A minibinder against Regulator of microtubule dynamics protein 1

The starting design is a 65-residue minibinder that lays its first two helices against a largely helical face of Regulator of microtubule dynamics protein 1, from Neoptera. All structures and binding outcomes here come from computation, and none has been measured.

The target, possibly one domain of the full protein: MQHLIFEAHDIIQRALQCDASHFAVHKWCSVLLDARAACEGVTERINQLVNVKNHMLKAIELNPKDATTLHMLGVWCFSITDMPWYQRQIARTFFATPPTSTYEEALQFFSKAEEVDPQFYSQNLLMLGKTYLRINDIENARHYLYLASTYPTHTDDDIKAKKEASDILKEIKTN

The starting binder: MSRSERDRLERRALDLASSEFERDGSKESLDALFEIFELITASHAGDEEALERLERLAEELARRR

Modelled complex:
Amino acid sequence: MQHLIFEAHDIIQRALQCDASHFAVHKWCSVLLDARAACEGVTERINQLVNVKNHMLKAIELNPKDATTLHMLGVWCFSITDMPWYQRQIARTFFATPPTSTYEEALQFFSKAEEVDPQFYSQNLLMLGKTYLRINDIENARHYLYLASTYPTHTDDDIKAKKEASDILKEIKTN
Amino acid sequence: MSRSERDRLERRALDLASSEFERDGSKESLDALFEIFELITASHAGDEEALERLERLAEELARRR
């Protein structure tokens, strides 16, 4: 797997030199840059945060209705906002002004992904629910967590989303 | 299909698509490369249809060499 990620990253960088105006080139640049950085460790993943986001932003500029890229931008925003303190300290070694976001910004991207392609991805429904929880909108959180917990199970991502959404719903009920 | 057989198929498909892209740089070869990326990603997420499609696409790319 790791060698395939490195190979694919090298290939997409060559594709970028050939056609920087194709949205899928930027979409896959963001995916593969992050995957490669993750193979190298959390420090390198943090080092690449801004580059990853910039590719996702370019991909959406070129194709505003790509729900998967919108979802990835939502995840980026959520992860930056939810980042634990020790990872924030690592970010300060790479950036004079570390990247920041908000749960409201994450919600905008996840909501846009849902708008352009309703229920395209169980993980997007899960993330909508989790983000609404972070902003204390319990009614909307329950709604999307329910949708994720009842989503038809076809992939491993669906199984994971269903389990996590179900666990969160149980916690909301008992609290 | 075993994990090692899947890995060999994915490697072969990627090599075939990247070789074609490096030879001609066409929009069609680039689109095929992106389809390979999508299929490998879906295959790792447990999508058996993606694996079957990947095998067919690899065979098609091999015939074009």

Along binder helix 1, L14, S18 and F21 cover a strip formed by target L4, A8, I11, A15 and C18, while R11 and E22 make salt bridges to target E7 and R14, respectively. Helix 2 sets F34, F37 and E38 around target W28. Farther along, binder H44 rests on target M1, and A45 meets the target loop at D156. This design is the first baseline.

1. Variant E22→V, modelled against the target, shows a loss in affinity. The glutamate on helix 1 pairs with target R14, and with valine the binder has no reliable placement. A short, uncharged side chain cannot replace that salt bridge, which probably accounts for the loss, so E22 stays.

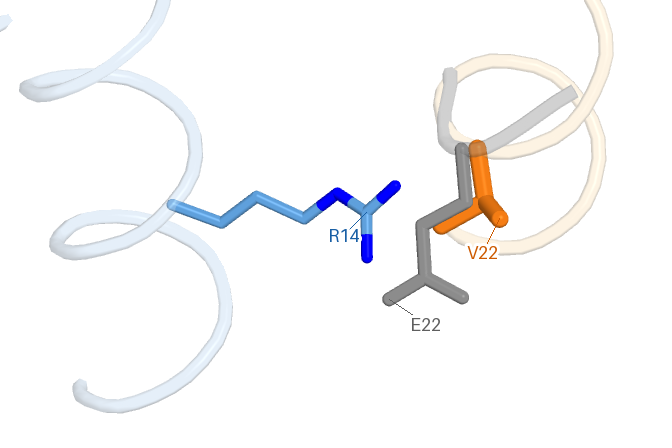
E22→V beside target R14, with the old side chain in gray, the new one in orange and the target in blue. Here and below, any dashes link polar atoms that lie close in one sampled model; the discussion ignores those that don't recur across predictions.

2. F37→I is likely, relative to the baseline, to be detrimental to binding. From helix 2, the phenylalanine reaches a hydrophobic patch made of target A8, W28 and L32. The variant's pose is uncertain, but I suspect that isoleucine, shorter and branched near the backbone, cannot span the patch. F37 is kept.

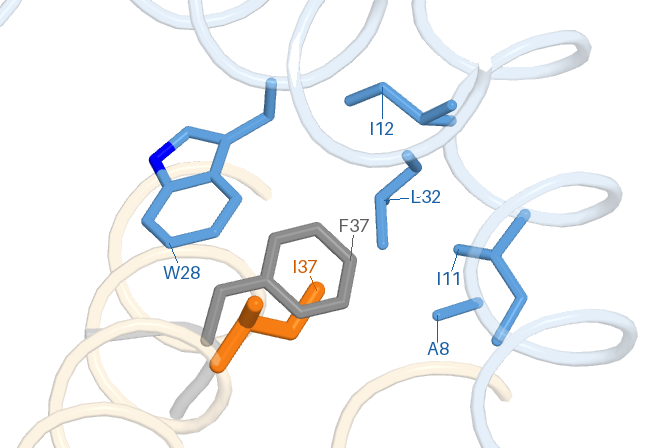
F37→I, overlaid on the earlier design's pose, with target A8, I11, I12, W28 and L32.

3. If you make E38→D, predicted binding goes down. On helix 2, E38 forms a salt bridge with target K27 and lies against target W28. Aspartate keeps the charge but is one methylene shorter, so reach may be the problem, although the model settles on no geometry that could confirm it. The baseline stands.

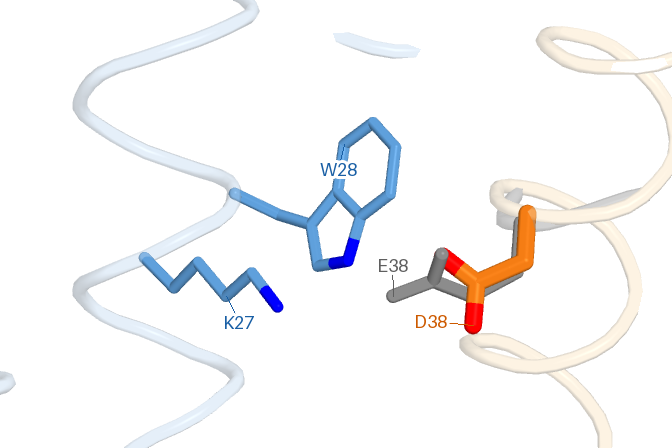
E38→D next to target K27 and W28.

4. Variant F37→M gives essentially no change in computed affinity. Methionine is long, flexible and nonpolar, and might cover target A8, W28 and L32 in a way isoleucine cannot. That remains a guess, because this complex is also poorly defined. The baseline retains phenylalanine.

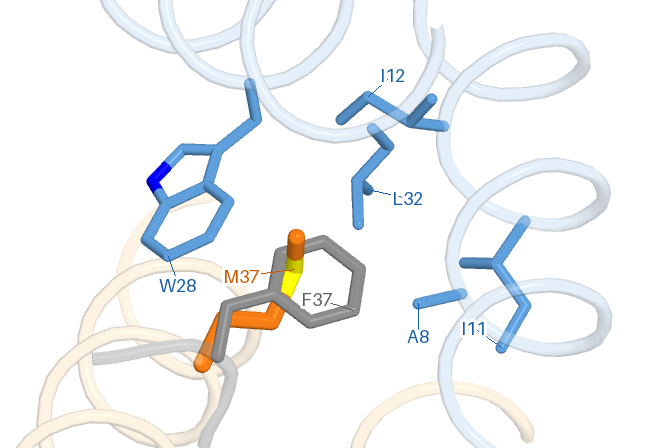
F37→M among target A8, I11, I12, W28 and L32.

5. A45→F is predicted to be detrimental to binding. This helix 2 alanine makes a backbone-to-backbone hydrogen bond with target D156, and the variant cannot be placed with confidence. A large, wholly nonpolar ring may be a poor neighbour for that acidic stretch of the target. The change is dropped.

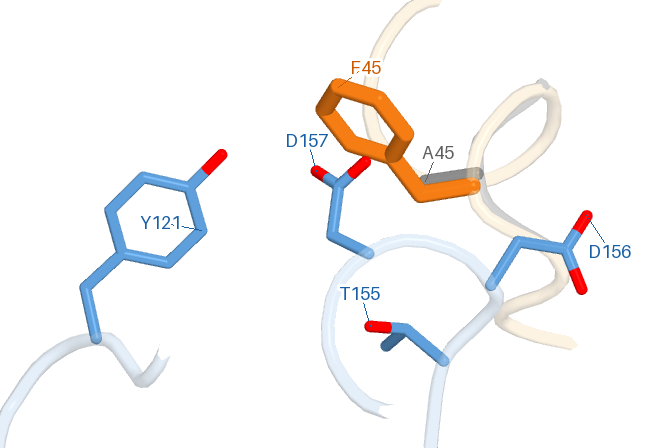
A45→F, superposed on the earlier design's pose, with target Y121, T155, D156 and D157.

6. With F21→N, modelled binding goes down. The helix 1 ring sits on target A15 and C18, small side chains that offer a nonpolar surface. Asparagine is smaller and polar, and presumably covers them poorly, though there is no trustworthy pose to inspect. F21 remains.

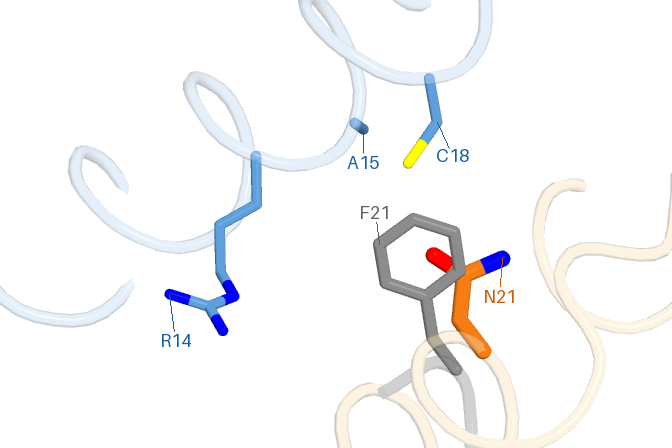
F21→N near target R14, A15 and C18.

7. Variant L14→A shows a loss in predicted affinity. The leucine on helix 1 nestles among target L4, A8 and I11. Cutting it back to a methyl group leaves the binding mode unresolved and probably opens a gap in the hydrophobic interface. The baseline is unchanged.

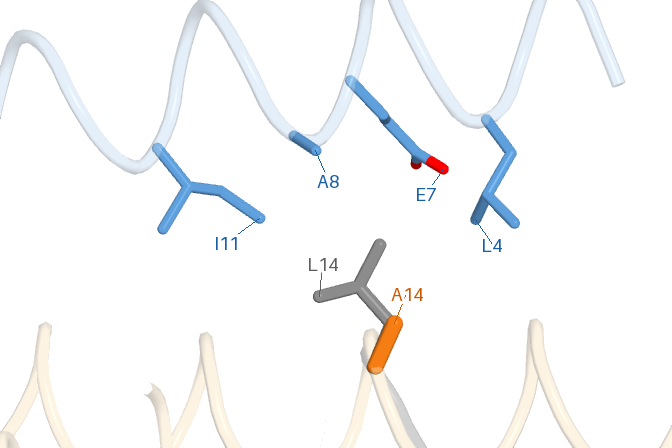
L14→A, laid onto the earlier design's pose, with target L4, E7, A8 and I11.

8. H44→E is expected to be strongly beneficial for binding. The histidine on helix 2 leans on target M1, whereas the glutamate only grazes target M1, H3 and D156. The new contacts appear on helix 1: binder D7 meets target H3, and R11 hydrogen-bonds to the backbone of target H3 and packs against target L4. The carboxylate may suit the start of the target's first helix, where backbone amides are exposed, and let the binder settle more closely. Its own faint contacts do not explain so large a gain. This variant becomes the baseline.

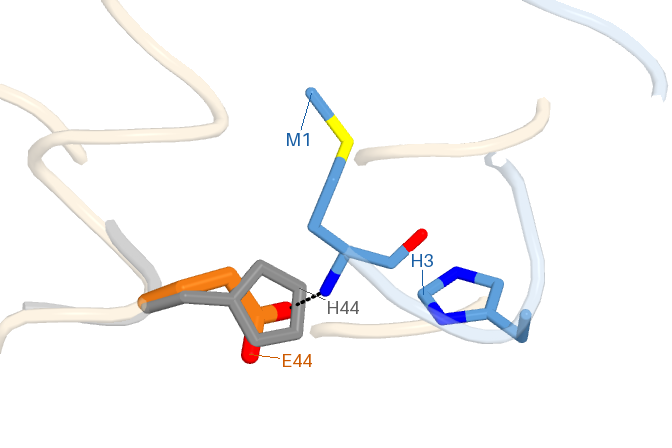
H44→E beside target M1 and H3.

9. If you now make E44→L, predicted binding goes down. Leucine packs against target M1, which the glutamate only brushes, and binder L14 picks up target A8. However, binder D7 leaves target H3, and R11 loses both its hydrogen bond to that residue's backbone and its salt bridge to target E7. The local packing seems a poor trade for the polar contacts that accompany glutamate, so E44 stays.

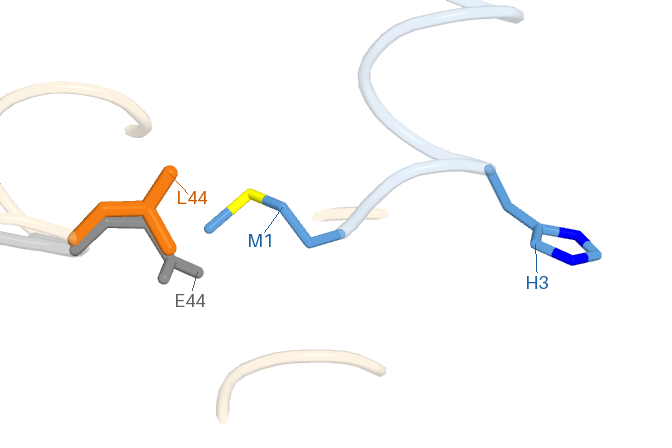
E44→L beside target M1 and H3.

10. Variant F37→Q shows a large loss in computed affinity. Where phenylalanine covers target A8, W28 and L32, glutamine yields no dependable pose. It is about as long as the tolerated methionine, which suggests that the cost lies in bringing a polar amide into a hydrophobic patch. F37 is retained.

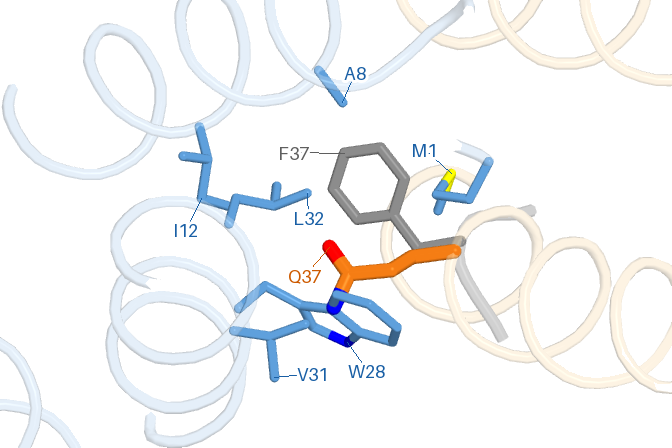
F37→Q, overlaid on the earlier design's pose, with target M1, A8, I12, W28, V31 and L32.

11. L14→F is likely, by the model, to be beneficial for binding. In the current baseline the leucine touches target L4, E7 and I11, and the ring keeps these while also reaching target A8. Binder F21 and E22 both gain contact with target I11, although R11 gives up its hydrogen bond to target H3 and I40 comes off target L4. Taken with the alanine result, this suggests a site that rewards fuller hydrophobic filling. F14 is carried forward.

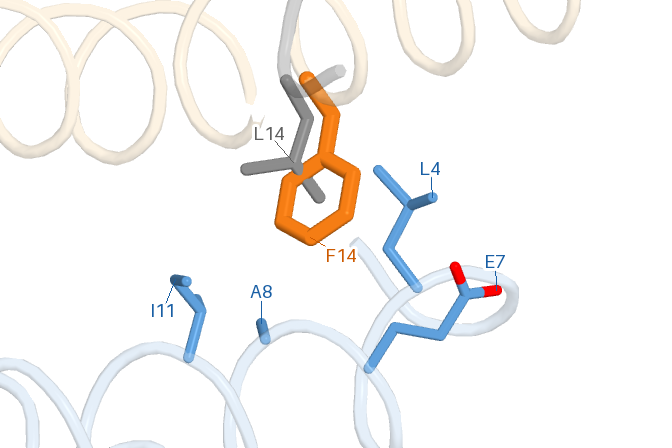
L14→F among target L4, E7, A8 and I11.

12. Make R11→V, and predicted binding falls sharply. The helix 1 arginine does two jobs, lying against target L4 and pairing its charge with target E7. Valine has neither the length nor the charge, so it probably fails at both, though its pose is too uncertain to tell. The baseline keeps R11.

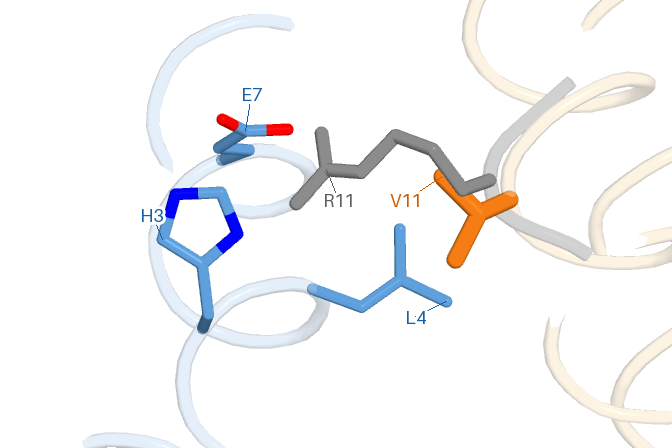
R11→V near target H3, L4 and E7.

13. Variant F34→L shows a gain in modelled affinity. The helix 2 phenylalanine contacts target I12, H22, A24, V25 and W28, and of these leucine keeps only H22, A24 and V25. Its neighbours take up more of the surface, with binder L30 reaching target V25 and F37 reaching target I12. My reading is that the smaller side chain lets the helix seat better as a whole. L34 joins the baseline.

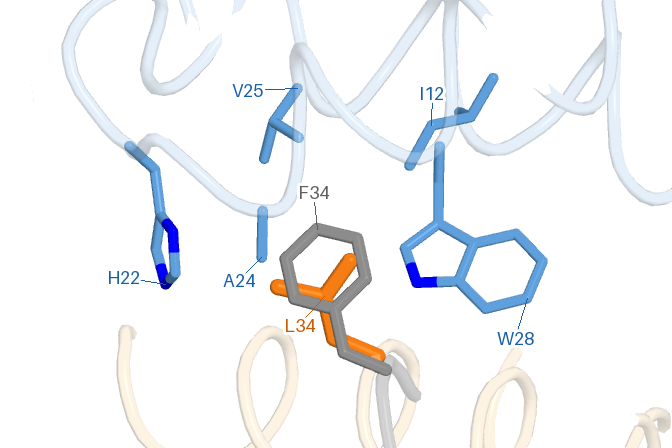
F34→L with target I12, H22, A24, V25 and W28.

14. F21→E is predicted to be severely detrimental to binding. The ring by now covers target I11, A15 and C18, while glutamate finds no lasting partner. The damage spreads along helix 1: binder E22 loses target I11 and its salt bridge to target R14, and binder E10 loses its contact with target H3. As with asparagine, a polar group seems unable to anchor this end of the helix. F21 stays.

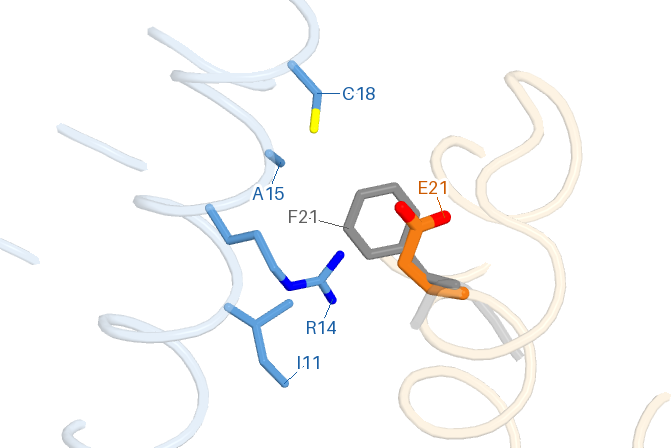
F21→E near target I11, R14, A15 and C18.

15. If you make A45→H, computed binding stays about where it is. Histidine preserves the backbone hydrogen bond to target D156 and adds a hydrogen bond and packing with target D157, while binder T41 meets target W28. These extra contacts bring no clear benefit. Since this ring is tolerated, size alone is unlikely to explain the phenylalanine result. The baseline keeps alanine.

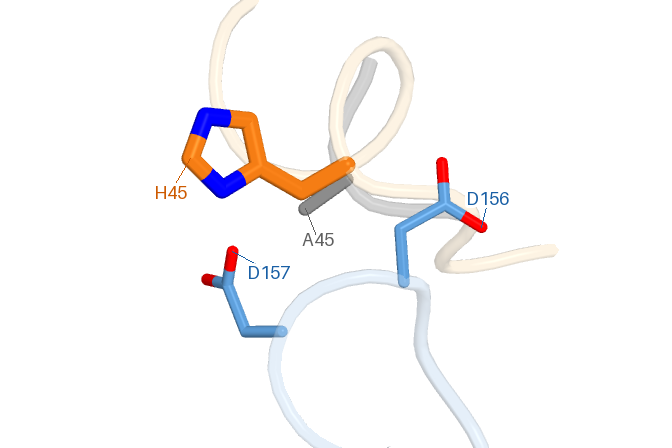
A45→H beside target D156 and D157.

16. Variant F14→D shows a large loss in predicted affinity. Phenylalanine fills the space among target L4, E7, A8 and I11, and with aspartate no convincing complex emerges. The likely reason is that it removes hydrophobic bulk while putting a negative charge beside target E7. F14 is kept.

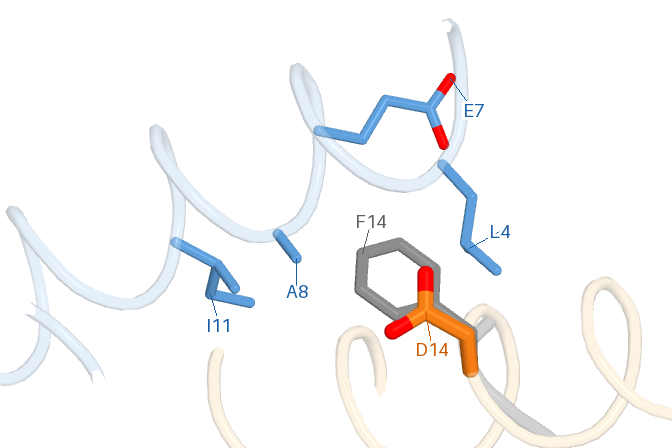
F14→D among target L4, E7, A8 and I11.

The best design overall carries H44→E, L14→F and F34→L. It has a confidently modelled interface and is predicted to bind far better than the start.

Its sequence: MSRSERDRLERRAFDLASSEFERDGSKESLDALLEIFELITASEAGDEEALERLERLAEELARRR

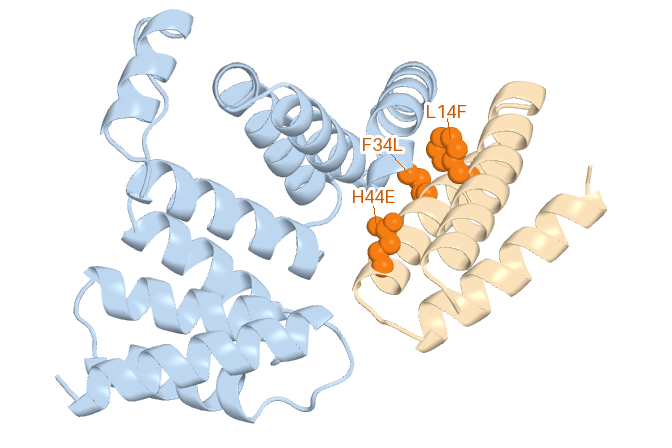
The whole final complex, with the target in pale blue, the binder in pale orange and the side chains that differ from the start as orange spheres.

For this target, the predictions favor a hydrophobic core carried by binder positions 14, 21, 34 and 37. Phenylalanine does best of the residues tried at 14 and 21, covering the target's strip from L4 to C18. Position 37 appears to need a nonpolar side chain with enough reach for target A8, W28 and L32, and methionine fares about as well as phenylalanine, though with an uncertain pose. Larger is not always better, since leucine is preferred to phenylalanine at 34.

Around that core, the predictions favor long charged side chains: binder R11 for target E7, E22 for target R14, and E38 for target K27. Glutamate is also preferred at 44, where in the final model it packs against target M1 and hydrogen-bonds to its backbone. At 45, the backbone makes the hydrogen bond and alanine is enough. The changes to avoid are polar or charged residues at 14, 21 or 37, alanine at 14, isoleucine at 37, shortened or uncharged replacements for the salt-bridging residues, leucine at 44 and phenylalanine at 45.